# A nanobody against a DUF4440 domain

The target, a DUF4440 domain-containing protein from Cyclobacteriaceae, has this sequence: MDDVLITTGAGTLISGKKALQDYIKRASGPKMYWIRTPEEIKVNPESKLAWETGTWKGYFEDSDKPVVGGNYSAQWTKKSGIWLIQSQLFVTLTLE

The starting nanobody has this one: QVQLVESGGGLVQAGGSLRLSCAASGRISSTDLMGWFRQAPGKERDIVAAISVLSGVTYYADSVKGRFTISRDNAKNTVYLQMNSLKPEDTAVYYCNAITVNPGSGRGYNSWGQGTQVTVSS

Here is the predicted structure of the unmutated complex.
């Protein structure tokens, strides 16, 4: 999405596709992978919007032990004809 | 945003110990992980250890498991790397690192310290 809005788990705001691309380009940290577990998805077909909530966990590439995680929410849109994330909010929380 | 100052490096004989410190200042509240990386001459920076700020969960590279311990003093915003049973192959510049994760991307956003030299002689 050109107008995508993301907040990172520590509260950094990333507004727009160009800002997201620049953020990814400057990333120099360790390779990580992410697993999201959806817990609730609700769709409004008239507005072509969906709301998703769930949990997320982050892993270093060579490990199956999570080191960070928390909750997320996402707003999806189908206004372009396919479901795309329009906004996504993360918060880092204590791992269980 | 986050300023990181490493200390505690030096020259040590094989089998010896060192304790590295990393004092953090600035916008620390945006940091998800803190860690140590090292870079030997002619090589890329490799992760050594990391600790999650909120949960205290630790990660160690296989090459240092059982010898190095990462810890954090929340009151001082300081991360430590206790390095025991040092080997010549541990010789490197050690960098403190503060990471803000972005779930869904392949890498986090980083702040780096200036580095501290650790040299382990035979």
């Amino acid at each position: 999405m050109d107008d995508v809005l993301i907040t990172t788990g520590a509260g950094t705001l990333i507004s727009g596709k160009k800002a997201l691309q620049d953020y990814i380009k400057r990333a120099s940290g360790p390779k990580m992978y992410w697993i999201r577990t959806p817990e609730e998805i609700k769709v409004n077909p008239e507005s072509k919007l969906a709301w998703e909530t769930g949990t997320w966990k982050g892993y270093f590439e060579d490990s199956d032990k999570p080191v960070v995680g928390g909750n997320y929410s996402a707003q999806w849109t189908k206004k372009s004809g396919i479901w795309l994330i329009q906004s996504q909010l993360f918060v880092t929380l204590t791992l269980e | 945003q986050v300023q990181l100052v490493e200390s505690g490096g030096g020259l040590v004989q094989a089998g010896g110990s060192l304790r590295l410190s990393c004092a953090a200042s600035g916008r620390i509240s945006s940091t998800d992980l803190m860690g140590w990386f090292r870079q030997a001459p002619g090589k890329e920076r490799d992760i050594v250890a990391a600790i999650s700020v909120l949960s205290g969960v630790t990660y160690y590279a296989d090459s240092v498991k059982g010898r190095f311990t990462i810890s954090r003093d929340n009151a001082k915003n300081t991360v430590y790397l206790q390095m025991n049973s040092l080997k010549p192959e541990d010789t490197a510049v050690y960098y403190c690192n503060a990471i803000t994760v972005n779930p869904g991307s392949g890498r986090g956003y980083n702040s780096w310290g200036q580095g501290t030299q650790v040299t382990v002689s035979s």

The site spans the target's helix around Tyr23, a loop through Pro30 and Met32, strands bearing Trp34, Trp56 and Phe90, and patches around Phe60 and Thr92. Numbering is sequential along each chain and follows no antibody scheme. All structures and outcomes here come from a structural model and, however plausible, remain unmeasured predictions. Each trial changes the baseline, the best design so far.

## Contacts across the three CDR loops

What happens when the binder takes p.Asp32Glu and p.Tyr59Leu? It comes out behind in the prediction, and the model cannot place it reliably. In the baseline, Asp32 hydrogen-bonds to the target's Thr92, while Tyr59 lies against the target's Phe60 and Ser63 and bonds to its Asp62. A longer acid may overshoot, and leucine lacks both ring and hydroxyl.

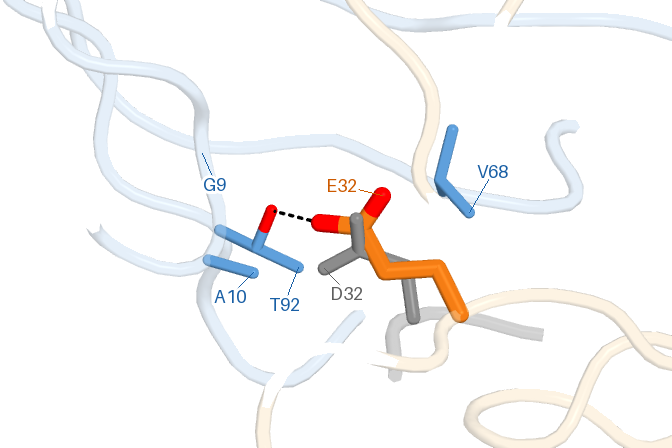
The binder's p.Asp32Glu, old side chain gray and new orange, with the target's Gly9, Ala10, Val68 and Thr92 in blue. Only one of the repeated predictions is pictured each time, with dashes for its possible hydrogen bonds; some don't hold up in repeat predictions, and the text doesn't count them.

How do p.Asp32Asn, p.Ser52Thr, p.Gly104Ala and p.Gly106Val fare? They bring a predicted loss, again with an uncertain placement. Asparagine removes the charge facing the target's Thr92, and threonine adds bulk near its Val67. Both glycines sit in CDR3, where Gly106 bonds to the backbone of the target's Met32, and side chains there might hinder the loop's turn.

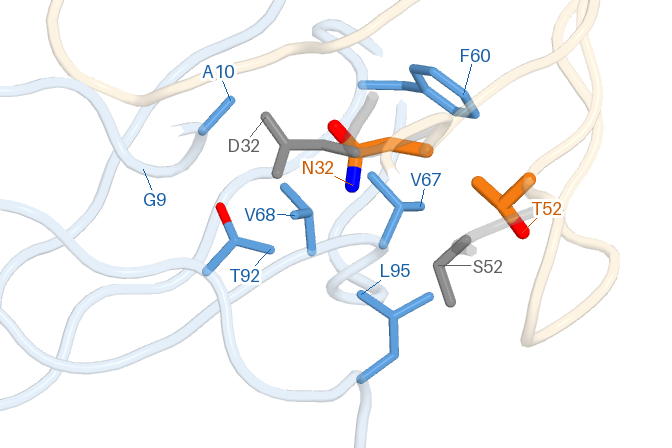
The changes p.Asp32Asn and p.Ser52Thr, with the target's Phe60, Val67 and Thr92.

What about p.Ser52Arg, p.Asn102Arg, p.Ser105Val and p.Tyr109Trp? Predicted binding is weaker, and no dependable pose emerges. All four enlarge a side chain, so crowding is plausible, perhaps where Asn102 meets the target's Thr8 and Tyr23 or where Tyr109 rests on the target's helix.

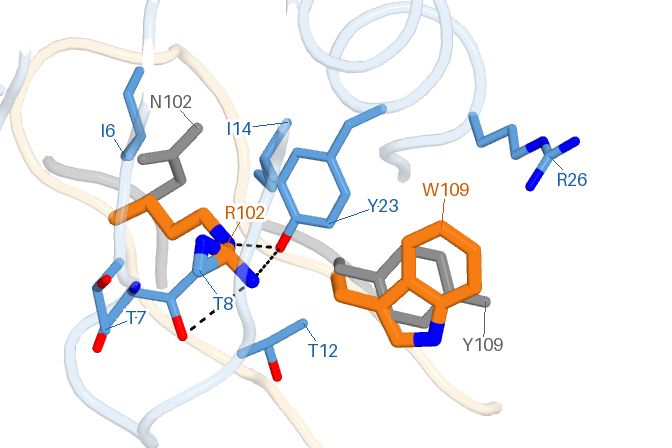
The changes p.Asn102Arg and p.Tyr109Trp, with the target's Thr8, Tyr23 and Arg26.

## CDR3 and the target's Ser28–Met32 loop

What do p.Gly108Thr and p.Asn110Ser do? The design comes out far ahead in the prediction. Gly108 only grazed the target's loop. Thr108 pairs its backbone with the target's Ser28 and Gly29, hydrogen-bonds to the backbone of Gly29 and Pro30, and packs against Met32 and Trp34. Ser110 keeps a bond to the target's Ser28, though Gly106 loses its bond to Met32.

Threonine offers a hydroxyl for exposed backbone and a methyl for greasy neighbors, which probably suits this spot, although neither change is tested alone. Both enter the baseline.

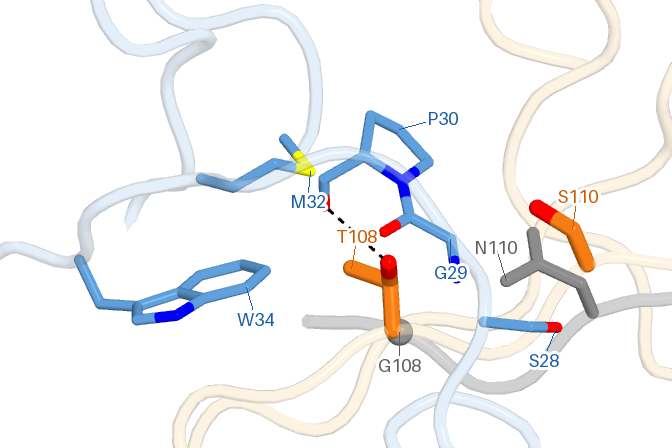
The changes p.Gly108Thr and p.Asn110Ser, with the target's Ser28, Gly29, Pro30, Met32 and Trp34.

Do p.Arg107Ser and p.Tyr109Phe make a difference? The prediction hardly moves, and the baseline stays. Arg107 lay on the target's Ile24 and Ala27, whereas serine meets Tyr23, and Phe109 settles against the target's Arg26. Neither the arginine's charge nor the tyrosine's hydroxyl seems essential.

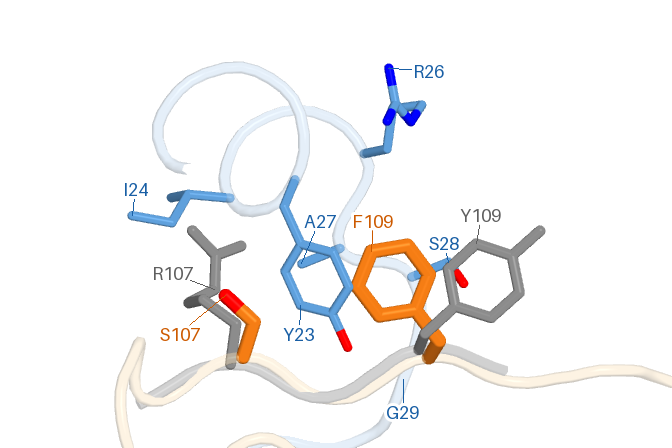
The changes p.Arg107Ser and p.Tyr109Phe, with the target's Tyr23, Ile24, Arg26 and Ala27.

Where do p.Ile28Thr, p.Thr31Ile, p.Thr108Val and p.Ser110Asn leave the design? It falls behind in the prediction. Binder positions 28 and 31 make no lasting contact before or after, and Asn110 still bonds to the target's Ser28. Valine, shaped like threonine but without its hydroxyl, keeps the packing on the target's Met32 and Trp34 yet loses the bonds to Gly29 and Pro30. That suggests the hydroxyl matters.

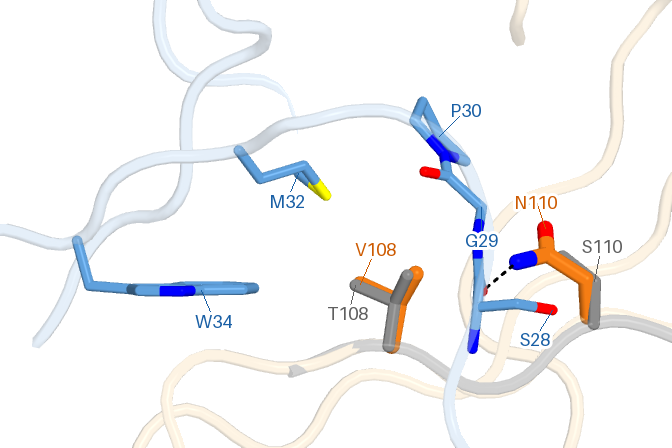
The changes p.Thr108Val and p.Ser110Asn, with the target's Ser28, Gly29, Pro30, Met32 and Trp34.

## The target's strands and neighboring patches

What follows from p.Ser30Met, p.Leu54Thr, p.Gly104Gln and p.Gly106Phe? The result is a large predicted loss. Met30 reaches the target's Thr12, Gln104 bonds to its Gln88, and Phe106 makes a backbone bond to its Met32. However, Thr54 lets go of the target's Thr94, and neighboring Ser55 loses its bond to Leu95. The new contacts may not repay a loosened CDR2 or strain from replacing the glycines.

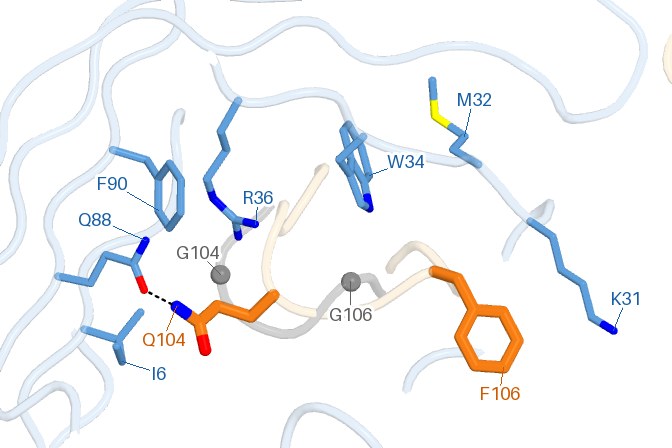
The changes p.Gly104Gln and p.Gly106Phe, with the target's Ile6, Met32, Gln88 and Phe90.

And p.Ser30Asn with p.Leu33Met? Predicted binding is about the same, so neither is kept. Binder residue 30 still just brushes the target's Ala10. Met33 retains leucine's contacts with the target's Met32 and Val67 and adds Phe60, so this hydrophobic patch appears to accept either side chain.

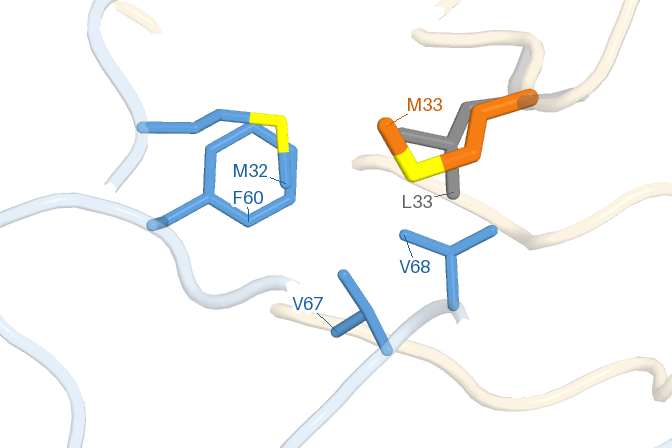
The change p.Leu33Met, with the target's Met32, Phe60 and Val67.

How does the model respond to p.Ser29Ile, p.Ser52Leu, p.Tyr59Arg and p.Gly106Lys? Predicted binding is much weaker, with no trustworthy pose. Three small residues that only skimmed the target grow larger, and a flexible cation replaces the ring on the target's Phe60. Crowding or lost aromatic packing could be responsible.

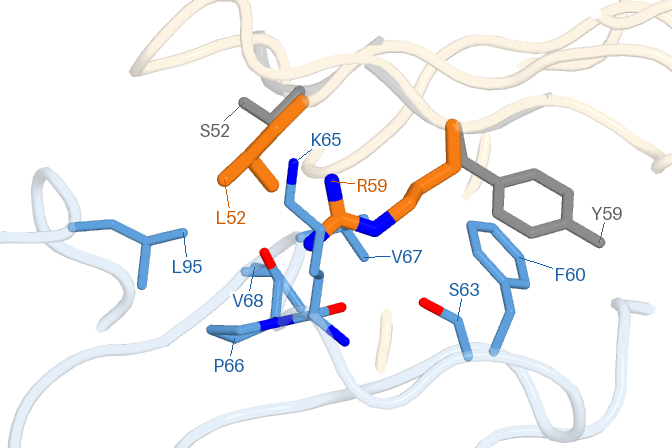
The changes p.Tyr59Arg and p.Ser52Leu, overlaid on the baseline's pose, with the target's Phe60, Ser63 and Val67.

What comes of p.Ser29Arg, p.Val57Ile, p.Thr100Glu and p.Tyr109Leu? They give a predicted gain, and all are carried forward. Thr100 scarcely reached the target, but glutamate hydrogen-bonds to its Thr8, Thr12 and Tyr23, whose hydroxyls are natural partners for a carboxylate. Ile57 extends from the target's Val67 to Leu95, and Leu109 packs against its Tyr23 and Arg26. Arg29, like serine, remains peripheral. Any of the new contacts may contribute.

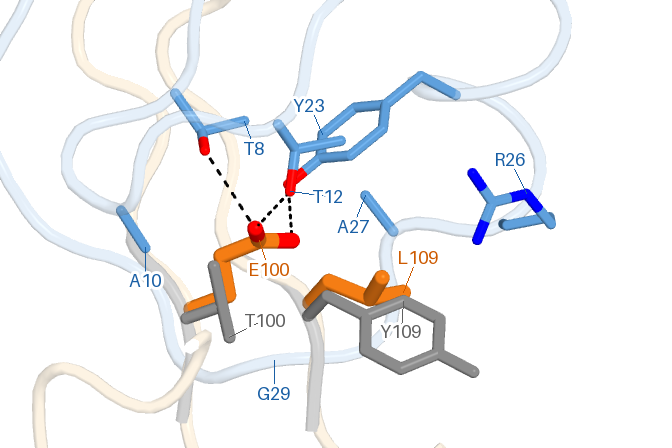
The changes p.Thr100Glu and p.Tyr109Leu, with the target's Thr8, Thr12, Tyr23 and Arg26.

What is the effect of p.Ser30Tyr, p.Ala50Ile, p.Leu54Val and p.Ser105Ala? This set comes out ahead in the prediction and becomes the baseline. Tyr30 now covers the target's Ala10 and Gly11, Ile50 takes over alanine's contact with Phe60, and Val54 adds the target's Thr92 to Leu93 and Thr94. Ala105, like serine, only skims the target's helix. Slightly better nonpolar packing is a possible reason.

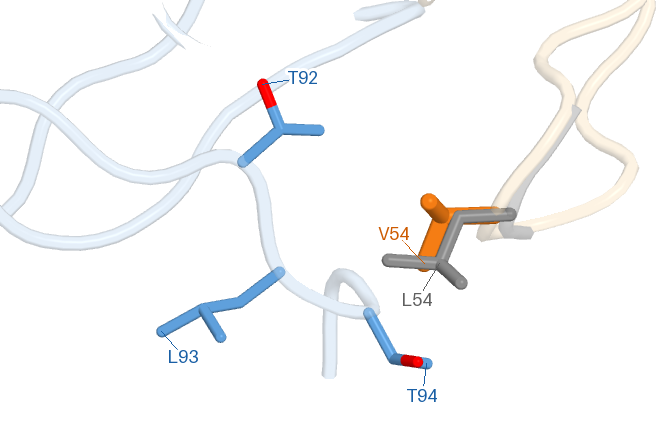
The change p.Leu54Val, with the target's Thr92, Leu93 and Thr94.

## The target's aromatic surface and C-terminal end

How do p.Asp32Glu, p.Tyr59Glu, p.Pro103Ser and p.Ser110Ile turn out? They fall far behind in the prediction, and the binder's position becomes uncertain. Pro103 nestled against the target's Trp34, Trp56 and Phe90, a surface that small, polar serine probably fills poorly. The binder's contacts with the target's Thr92 and Phe60 are altered too, so no single cause stands out.

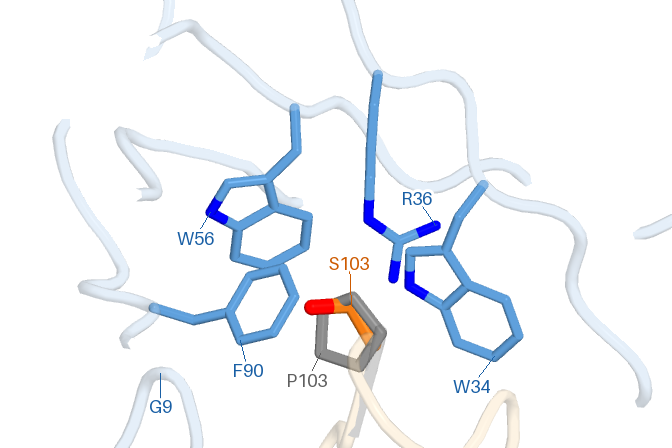
The change p.Pro103Ser, with the target's Trp34, Arg36, Trp56 and Phe90.

What do we see with p.Tyr30Leu, p.Ser55Gly, p.Tyr59Trp and p.Arg107Met? The predicted loss is large. Leu30 leaves the target's Ala10 and Gly11, and Gly55 loses serine's bond to the backbone of Leu95. Trp59 keeps the target's Phe60 but trades Ser63 for Pro30, while Met107 moves from the helix to Gly29. Together these suggest that the binder has shifted.

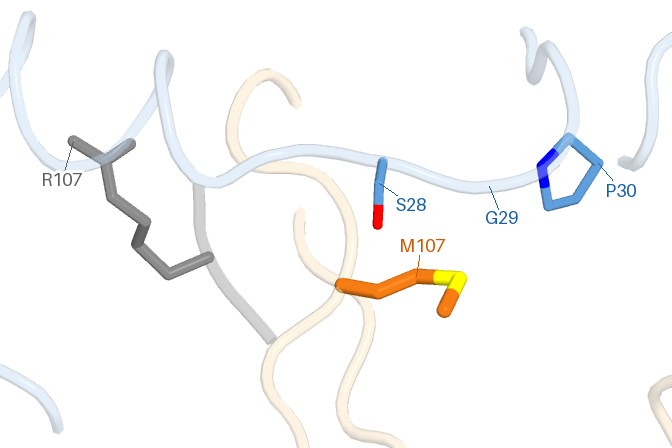
The change p.Arg107Met, with the baseline binder overlaid on the new pose, beside the target's Ser28, Gly29 and Pro30.

What if p.Tyr30Ser and p.Val54Leu restore two starting residues? The prediction is essentially level, and the baseline stands. Ser30 gives up the packing on the target's Ala10 and Gly11, while Leu54 covers the same target residues as valine. Neither Tyr30 nor Val54 appears indispensable.

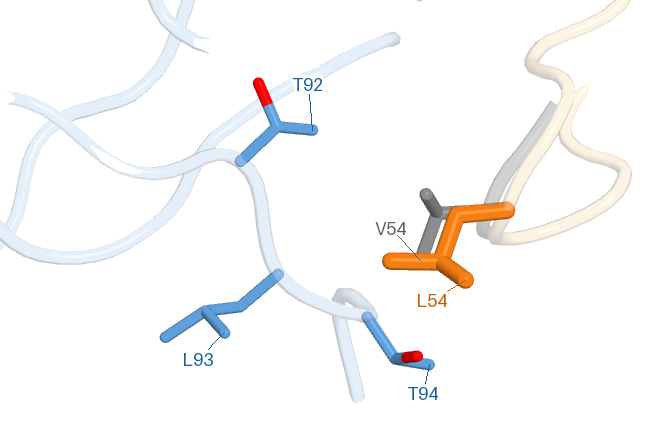
The change p.Val54Leu, with the target's Thr92, Leu93 and Thr94.

How does the pair p.Asp32Ser and p.Leu33Asn do? Predicted binding is far weaker, and the model finds no convincing pose. Serine may be too short to reach the target's Thr92, and asparagine puts a polar amide where leucine met the target's nonpolar Met32 and Val67.

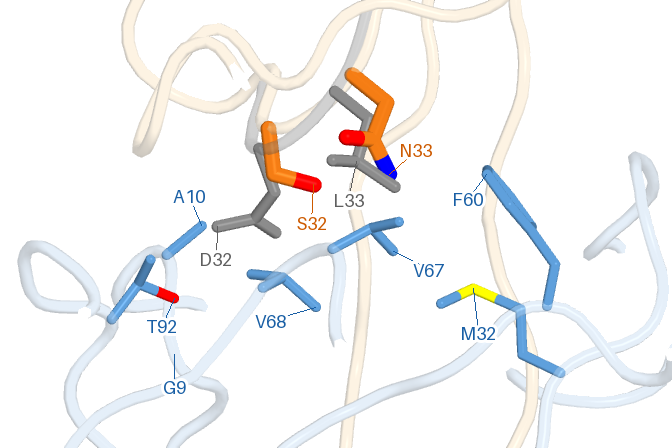
The changes p.Asp32Ser and p.Leu33Asn, with the target's Met32, Val67 and Thr92.

What results from p.Ile50Leu, p.Tyr59Leu, p.Asn102Phe and p.Pro103Met? The design ends up far behind in the prediction. Phe102 spreads onto the target's Ile6, Ile14, Leu20 and Phe90, Met103 retains proline's aromatic partners, and Leu50 stays on Phe60. But position 103 loses its backbone bond to the target's Arg36, and Leu59 leaves Phe60 for Val67. Added hydrophobic contact may not compensate for these losses or for proline's rigidity.

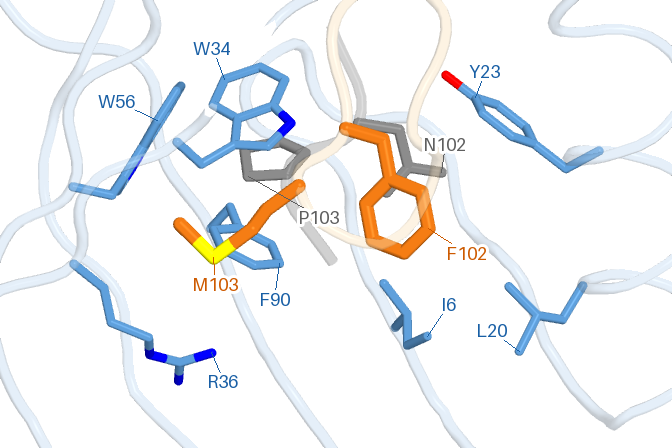
The changes p.Asn102Phe and p.Pro103Met, with the target's Tyr23, Trp34, Arg36, Trp56 and Phe90.

What about the reversions p.Ile50Ala and p.Val54Leu? There is no clear predicted gain or loss, and neither is kept. Ala50 still touches the target's Phe60, and Leu54 holds Leu93 and Thr94 without Thr92. The contacts leave unexplained why the set that introduced Ile50 and Val54 came out ahead.

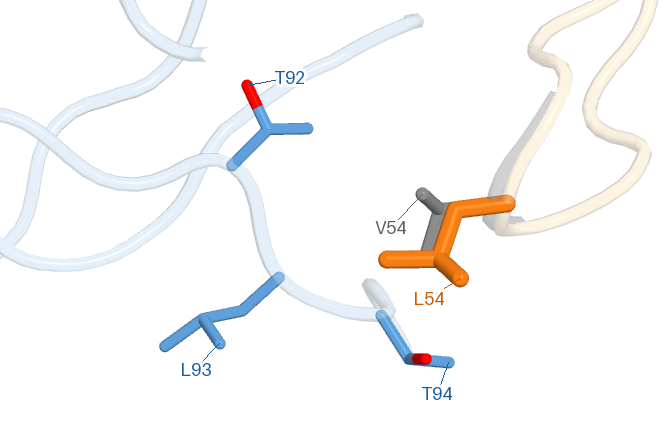
The change p.Val54Leu in this variant, with the target's Thr92, Leu93 and Thr94.

## The whole interface

The best design is the baseline from the eleventh trial, with a confidently modelled interface and predicted binding far stronger than at the start. It carries p.Ser29Arg, p.Ser30Tyr, p.Ala50Ile, p.Leu54Val, p.Val57Ile, p.Thr100Glu, p.Ser105Ala, p.Gly108Thr, p.Tyr109Leu and p.Asn110Ser.

Its sequence is: QVQLVESGGGLVQAGGSLRLSCAASGRIRYTDLMGWFRQAPGKERDIVAIISVVSGITYYADSVKGRFTISRDNAKNTVYLQMNSLKPEDTAVYYCNAIEVNPGAGRTLSSWGQGTQVTVSS

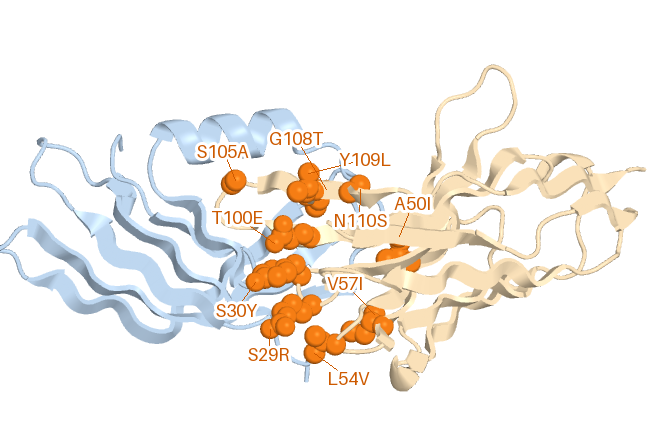
The final complex, target pale blue and binder pale orange, with side chains that differ from the start as orange spheres.

What does this target want from a binder? In CDR3, the predictions favor threonine at 108 to bond with the target's loop backbone, glutamate at 100 facing its Thr8 and Thr12, and compact Val101 and Pro103 against its tryptophans. Elsewhere they favor Asp32 facing the target's Thr92, leucine or methionine at 33, nonpolar side chains at 50, 54 and 57, Ser55 for the target's Leu95 backbone, and Tyr59 on its Phe60. Binder positions 30, 107 and 109 allow some variety.

The predictions disfavor sets that replace the binder's Asp32, Tyr59 or Pro103, or enlarge its Ser52, Asn102, Gly104 or Gly106, even when new contacts form. Because the changes always come in groups, each of these preferences is an inference.